Researcher: The target is a nucleotidyltransferase domain-containing protein from Treponema succinifaciens.

Target sequence: MKEKVITKEIQQELEEITKSILSVVSVKEIFLFGSYANGTPSENSDFDIYVVIPDNTMRPLDAMTKINIAVSKNQKRPVDILVGSQSDFKKRSSLPYIEKEVFNKGIKIYA

Starting minibinder: NKDEELLKELKIYVEDVLKKEGKALKKKESTRYDIEQFIQRKAFRIVRRFRRKNGIDDEVLEKFFELAKKELEKFLQ

Here is the predicted structure of the unmutated complex.
């Protein structure tokens, strides 16, 4: 069901975004979450992307800046980026934070 | 120069966004990290929309982001 919402065109866009992210930071995992992951996108929905980075390599907010700049060079639609370290993601995924949604309902697009 | 004029225009654009959306933006966040992450997300959305209309060069994009972030931080104090 969820895979049918992710068309070949959407998957290609996500692969380009993934390449841009990998070009600027070390990455453990990348998740697609939000409307596309839940099967409820509207025509104008942004991609919601969560990037898990290794502990002790870069501050998540610094990585967020680098990623946003890189993605902006080639993006075809709006992309919302969140970044967390691996340890923070694991901790927050069991608490009432956005990471819980990402962990339980997100689609892993890179690992 | 052109970048300085665009930075002035961006400031006006951010002020307009805050006039229209300010009440919603004053929602309570749970930690300082969450507030900083929210500000960064919003700043990039604003700059991205501004860039779509105004053609900001990649080399100066970070400067525009920092201005938008600064304006949002002042508003949320």
């Amino acid at each position: 069901m969820k895979e049918k919402v992710i068309t070949k065109e959407i998957q290609q866009e996500l692969e380009e975004i993934t390449k841009s992210i990998l070009s600027v930071v070390s990455v453990k995992e990348i998740f697609l979450f939000g409307s596309y992951a839940n099967g409820t996108p509207s025509e104008n929905s942004d991609f919601d992307i969560y990037v898990v980075i290794p502990d002790n390599t870069m501050r998540p907010l610094d990585a967020m800046t680098k990623i946003n700049i890189a993605v902006s060079k080639n993006q075809k639609r709006p992309v919302d980026i969140l970044v967390g370290s691996q340890s923070d993601f694991k901790k927050r995924s069991s608490l009432p934070y956005i990471e819980k949604e990402v962990f339980n309902k997100g689609i892993k697009i890179y690992a | 120069n052109k970048d300085e004029e665009l930075l002035k225009e961006l400031k006006i654009y951010v002020e307009d966004v805050l006039k229209k959306e300010g009440k919603a933006l004053k929602k309570k966040e749970s930690t300082r990290y969450d507030i900083e992450q929210f500000i960064q997300r919003k700043a990039f959305r604003i700059v991205r929309r501004f860039r779509r209309k105004n053609g900001i060069d990649d080399e100066v994009l970070e400067k525009f982001f920092e201005l938008a972030k600064k304006e949002l931080e002042k508003f949320l104090q």

Modeller: All structures and binding outcomes here are predictions from modelled interfaces, not measurements.

Researcher: What does R52→E/L61→K do to the binder?

Modeller: Predicted binding is weaker. R52, on helix 2, grazed target P78, while L61, on helix 3, lay against target I69. Putting a charge beside that hydrophobic side chain may hurt, but the mutant cannot be placed reliably, and neither mutation can be blamed alone.

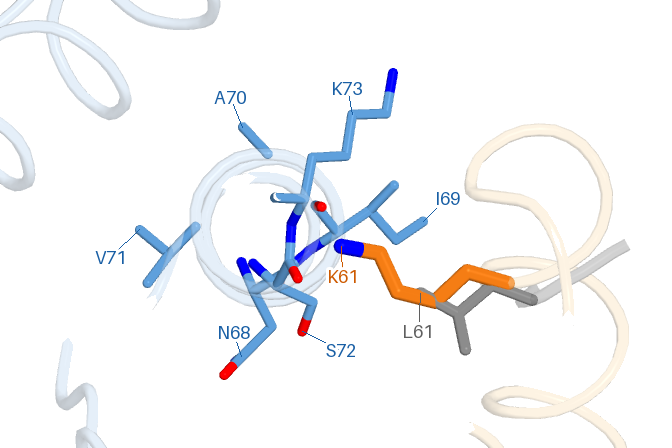
L61→K overlaid on the earlier pose near target I69 and K73, with the old side chain gray, the new one orange and target residues blue. These views use one predicted model apiece and draw its polar contacts as dashes; the text follows the consensus of the predictions, so the two can differ.

Researcher: And K69→L, on helix 3?

Modeller: It is a poorer predicted binder. The lysine had no lasting target contact and the mutant's position is uncertain, so contacts offer no explanation.

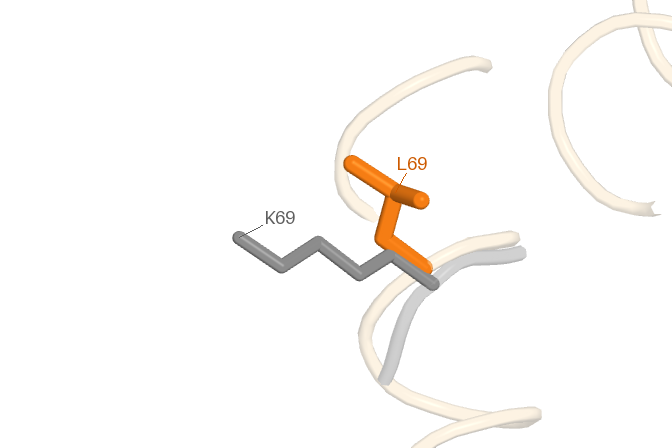
K69→L overlaid on the earlier pose, with no target residue close enough to draw.

Researcher: What about R41→K, on helix 2?

Modeller: It is predicted to be tolerated, with little change, and the starting sequence remains the working design. Arginine formed a salt bridge with target D80 and touched M64 and L82. Lysine rests against D80 and L82 without that bridge, so a long, positive side chain may suffice.

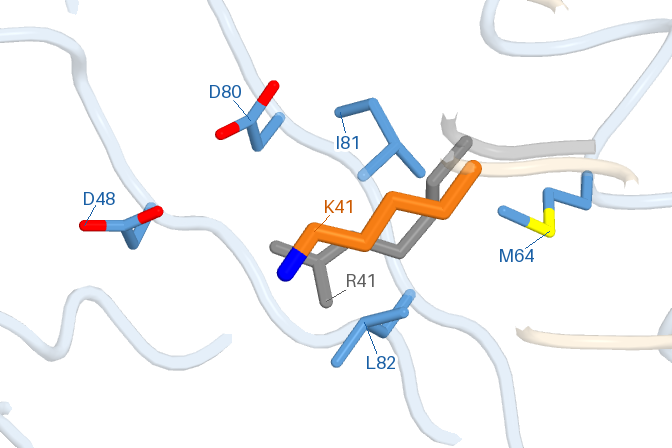
R41→K with target M64, D80 and L82.

Researcher: How does R48→N fare, further along that helix?

Modeller: Predicted affinity increases, and this becomes the working design. Arginine reached target P78 and the backbone of V79. Asparagine instead hydrogen-bonds to target S72, which binder L61 now touches too. A shorter polar side chain may let the binder settle against that target helix.

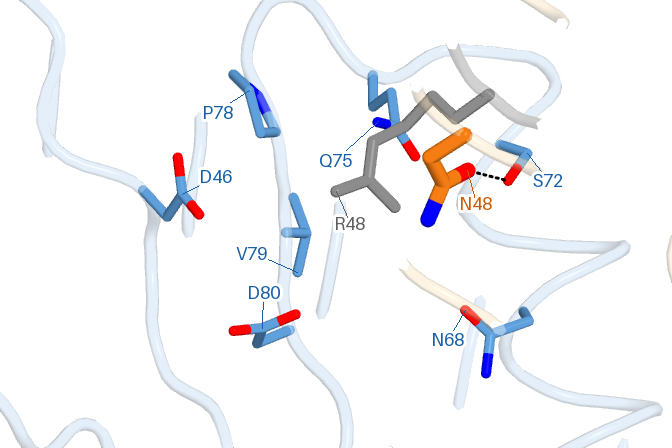
R48→N with target S72, P78 and V79.

Researcher: What happens with F44→M, also on helix 2?

Modeller: The mutant is predicted to bind far more weakly. The ring lay across M64, T65 and N68 on a target helix. No dependable placement emerges with methionine, suggesting that a flexible hydrophobic chain cannot replace the broad, rigid ring.

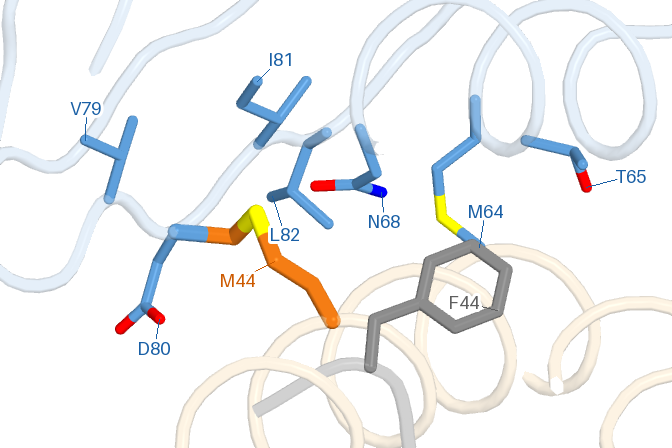
F44→M with target M64, T65 and N68.

Researcher: And Q37→R/E62→W, on helices 2 and 3?

Modeller: Predicted binding is stronger, so both join the working design. Glutamine's hydrogen bond to target E99 gives way to an arginine salt bridge, and R37 also lies along target L61, M64 and L82, despite the like charge of target R92 nearby. W62 only brushes target I69, where glutamate made fuller contact. Arginine seems the likelier contributor, but neither mutation is isolated.

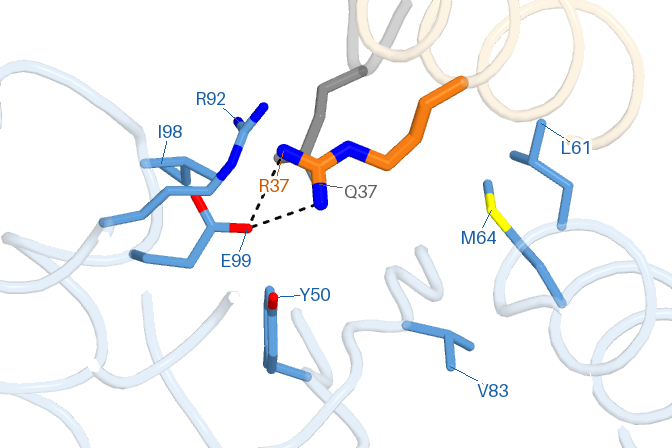
Q37→R with target M64, R92 and E99.

Researcher: What about Q40→A/F65→Q, on the same two helices?

Modeller: Predicted affinity decreases. Q40 touched target M64 and hydrogen-bonded to T65, whereas alanine scarcely reaches M64. F65 had no consistent contact, and its replacement skims target T65, N68 and I69. Losing Q40's polar reach could be responsible, though the effects cannot be separated.

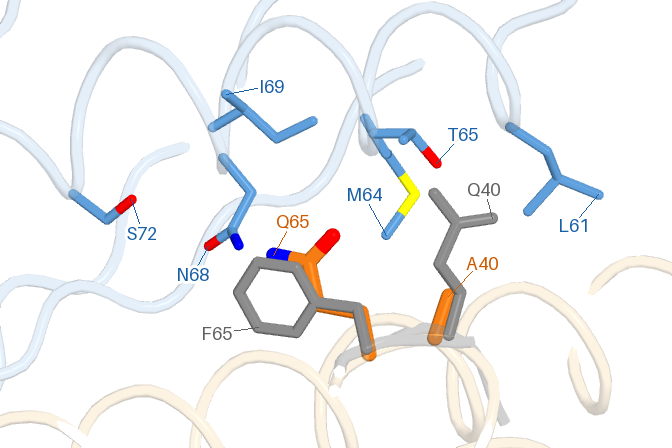
Q40→A/F65→Q with target M64, T65, N68 and I69.

Researcher: What does L72→V do, near the end of helix 3?

Modeller: It gives a much better predicted binder and is carried forward. Leucine had no stable contact, and valine only grazes target L61, which explains little. Elsewhere, binder Y33 gains contact with target Y97, and binder R37 hydrogen-bonds to target Y50 and the V83 backbone, although binder D34 loses its salt bridge to target R92. The smaller side chain may allow a better seating overall.

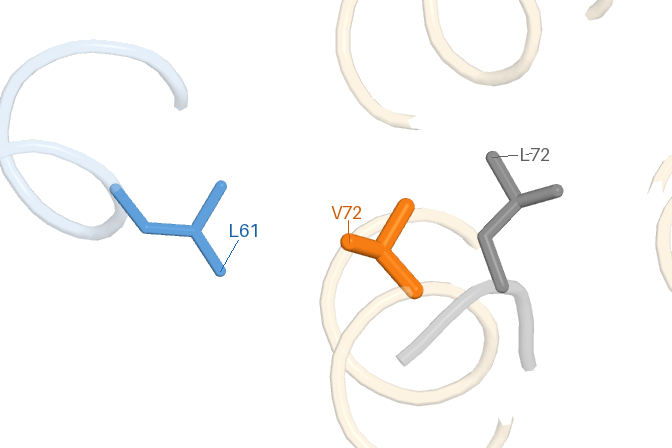
L72→V beside target L61, with the old binder overlaid on the new pose.

Researcher: How about Q40→L?

Modeller: Predicted binding is much weaker. Glutamine touched target L61 and M64, but leucine keeps only L61. The binder moves, losing Y33's contact with target Y97 and R37's new hydrogen bonds. Although those neighbours are hydrophobic, a branched, nonpolar side chain seems to fit poorly.

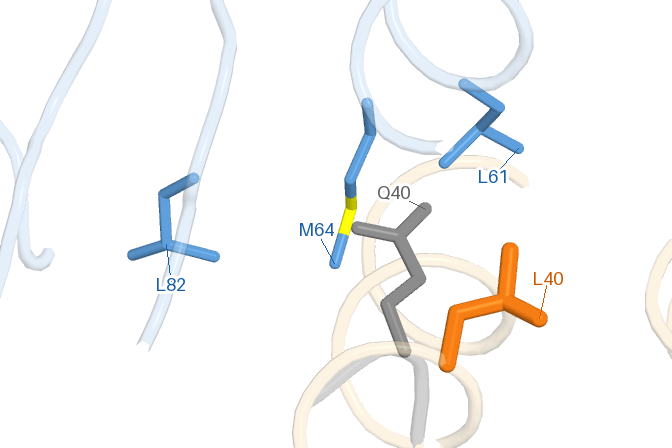
Q40→L with target L61, M64 and L82.

Researcher: And F44→N?

Modeller: Predicted affinity decreases sharply. Asparagine abandons target M64, T65 and N68 for D80 and a hydrogen bond to the I81 backbone, and the binder is displaced. That bond apparently cannot make up for the ring's surface.

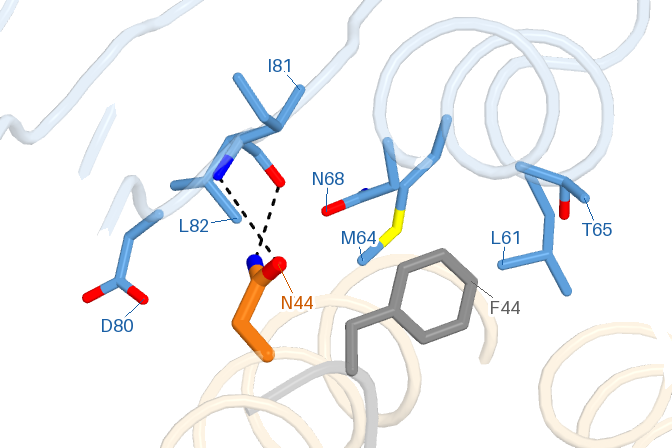
F44→N with target M64, N68, D80 and I81.

Researcher: What does K69→L do in the current working design?

Modeller: It is predicted to be very damaging. Here lysine touches target L61 and T65 and forms a salt bridge with D62, despite target R59 nearby. Leucine holds no target contact, so the lost charge pairing plausibly adds to the cost, though it cannot explain the earlier result.

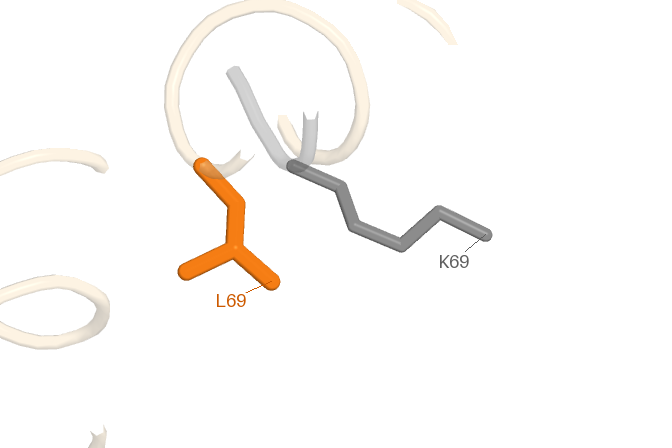
K69→L with the old binder overlaid on the new pose and no target residue within drawing range.

Researcher: What about Q40→L/R41→V?

Modeller: This is a far poorer predicted binder, and it sits differently. L40 makes only glancing contact with target L61 and M64. Valine touches target M64 and L82 but forfeits arginine's salt bridges to D48 and D80. That looks unfavorable, yet Q40→L alone is already very costly, so valine's share is unknown.

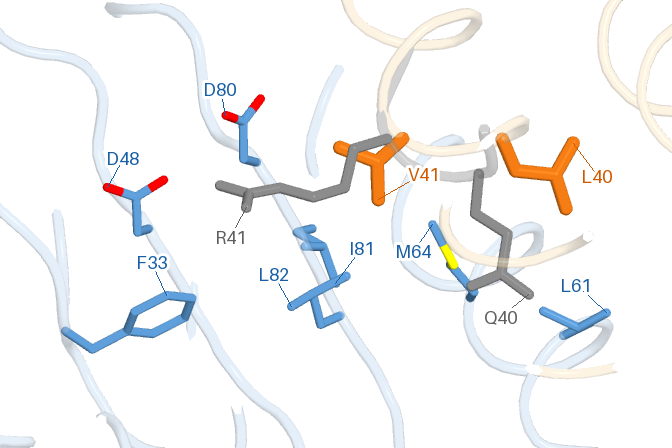
Q40→L/R41→V with target D48, M64, D80 and L82.

Researcher: And R51→T, toward the end of helix 2?

Modeller: The mutant is predicted to bind more tightly and becomes the working design. Arginine touched target S72 and hydrogen-bonded to its backbone. Threonine makes no persistent contact, but binder N48 and R52 gain hydrogen bonds with target Q75. Removing the long side chain may give them room to reach that loop.

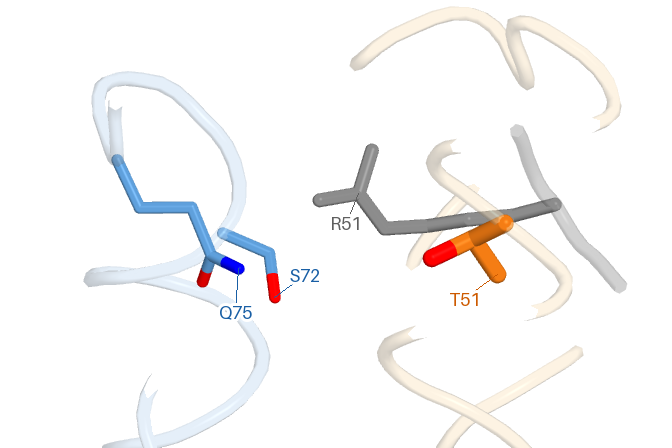
R51→T with target S72 and Q75.

Researcher: How does Q40→L fare with T51 present?

Modeller: Predicted affinity decreases steeply. Glutamine rested against target M64, while leucine just brushes M64 and L61. Binder Y33 again leaves target Y97, and binder R37 loses its hydrogen bonds to target Y50 and V83, suggesting the same poor fit.

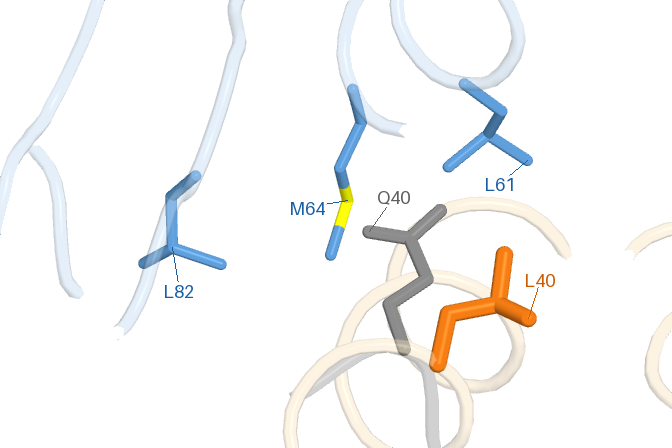
Q40→L with target L61, M64 and L82.

Researcher: What about E73→D, on helix 3?

Modeller: Predicted binding is far weaker. Glutamate formed a salt bridge with target R59 and touched L61, though close to the negative D62. Aspartate keeps the charge but sustains neither contact, probably because it is one methylene shorter.

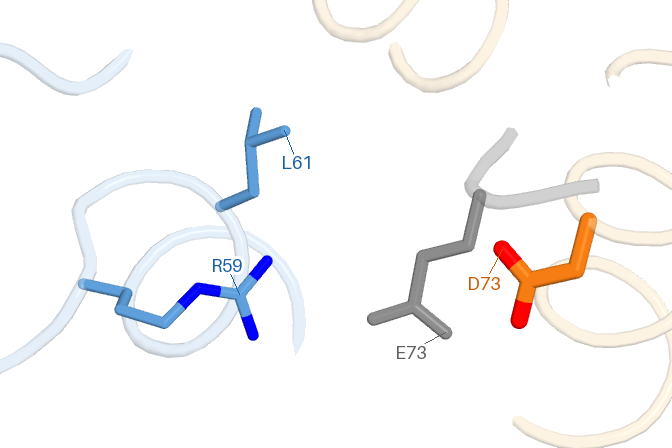
E73→D with target R59 and L61.

Researcher: And F44→N in this background?

Modeller: The mutation is predicted to be highly damaging. The ring covered target L61, M64, T65 and N68, while asparagine offers hydrogen bonds to N68 and the V79 backbone. Together with the methionine result, this points to a need for aromatic bulk.

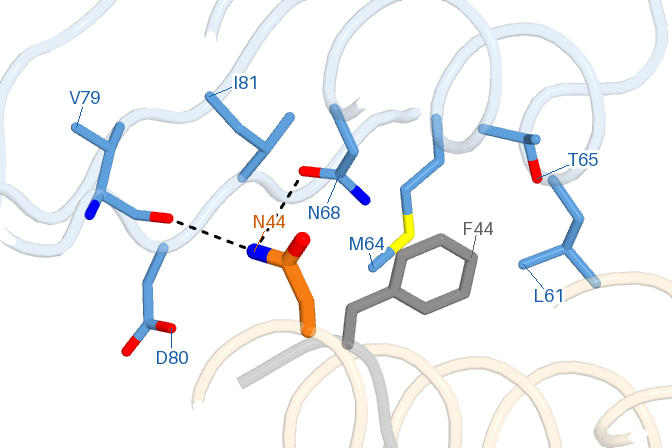
F44→N with target M64, T65, N68 and V79.

Researcher: What does K28→E/E73→D do?

Modeller: It is predicted to bind much more weakly, in an altered position. On helix 1, neither K28 nor E28 engages the target consistently. D73 again loses target R59 and L61. Since E73→D is very costly alone, the charge reversal evidently provides no rescue.

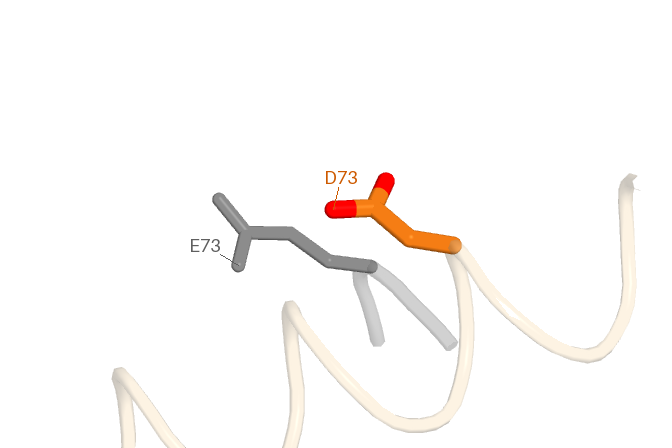
E73→D with the old binder overlaid on the new pose and no target residue near enough to show.

Researcher: Which design comes out best overall?

Modeller: The one carrying Q37→R/R48→N/R51→T/E62→W/L72→V. Its predicted binding is far stronger than the starting design's, and its interface is modelled with confidence.

Final sequence: NKDEELLKELKIYVEDVLKKEGKALKKKESTRYDIERFIQRKAFRIVNRFTRKNGIDDEVLWKFFELAKKEVEKFLQ

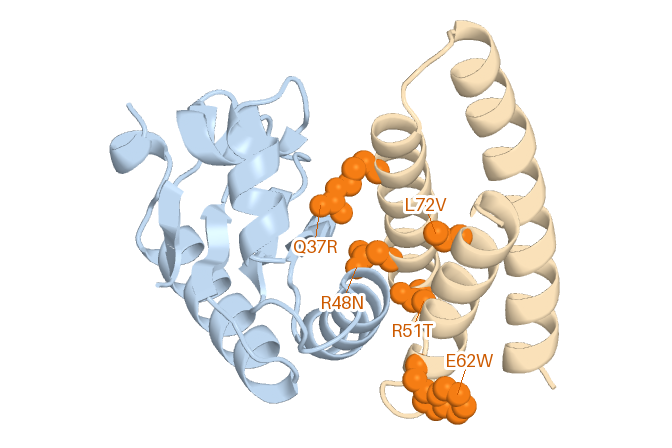
The whole final complex, with the target pale blue, the binder pale orange and side chains that differ from the start as orange spheres.

Researcher: What does this target want from a binder?

Modeller: On helix 2, the predictions favor aromatic F44 against the target helix around M64, with glutamine at 40 beside it. Positive side chains at 41, 45 and 49 face the target's acidic D46, D48 and D80. At one end, binder Y33 meets target Y97, and binder R37 reaches target Y50, V83 and E99. At the other, binder N48 and R52 hydrogen-bond to target Q75.

On helix 3, they favor K69 and full-length E73, paired with target D62 and R59 respectively, while binder L61, W62 and F65 supply hydrophobic surface near target I69 and K73. Smaller side chains are favored at 48, 51 and 72, possibly because they let their neighbours fit better.

The predictions argue against methionine or asparagine at 44, leucine at 40 or 69, and aspartate at 73. Several of these also break binder Y33's and R37's contacts with target Y97 and Y50, so the models favor judging each mutation across the whole interface.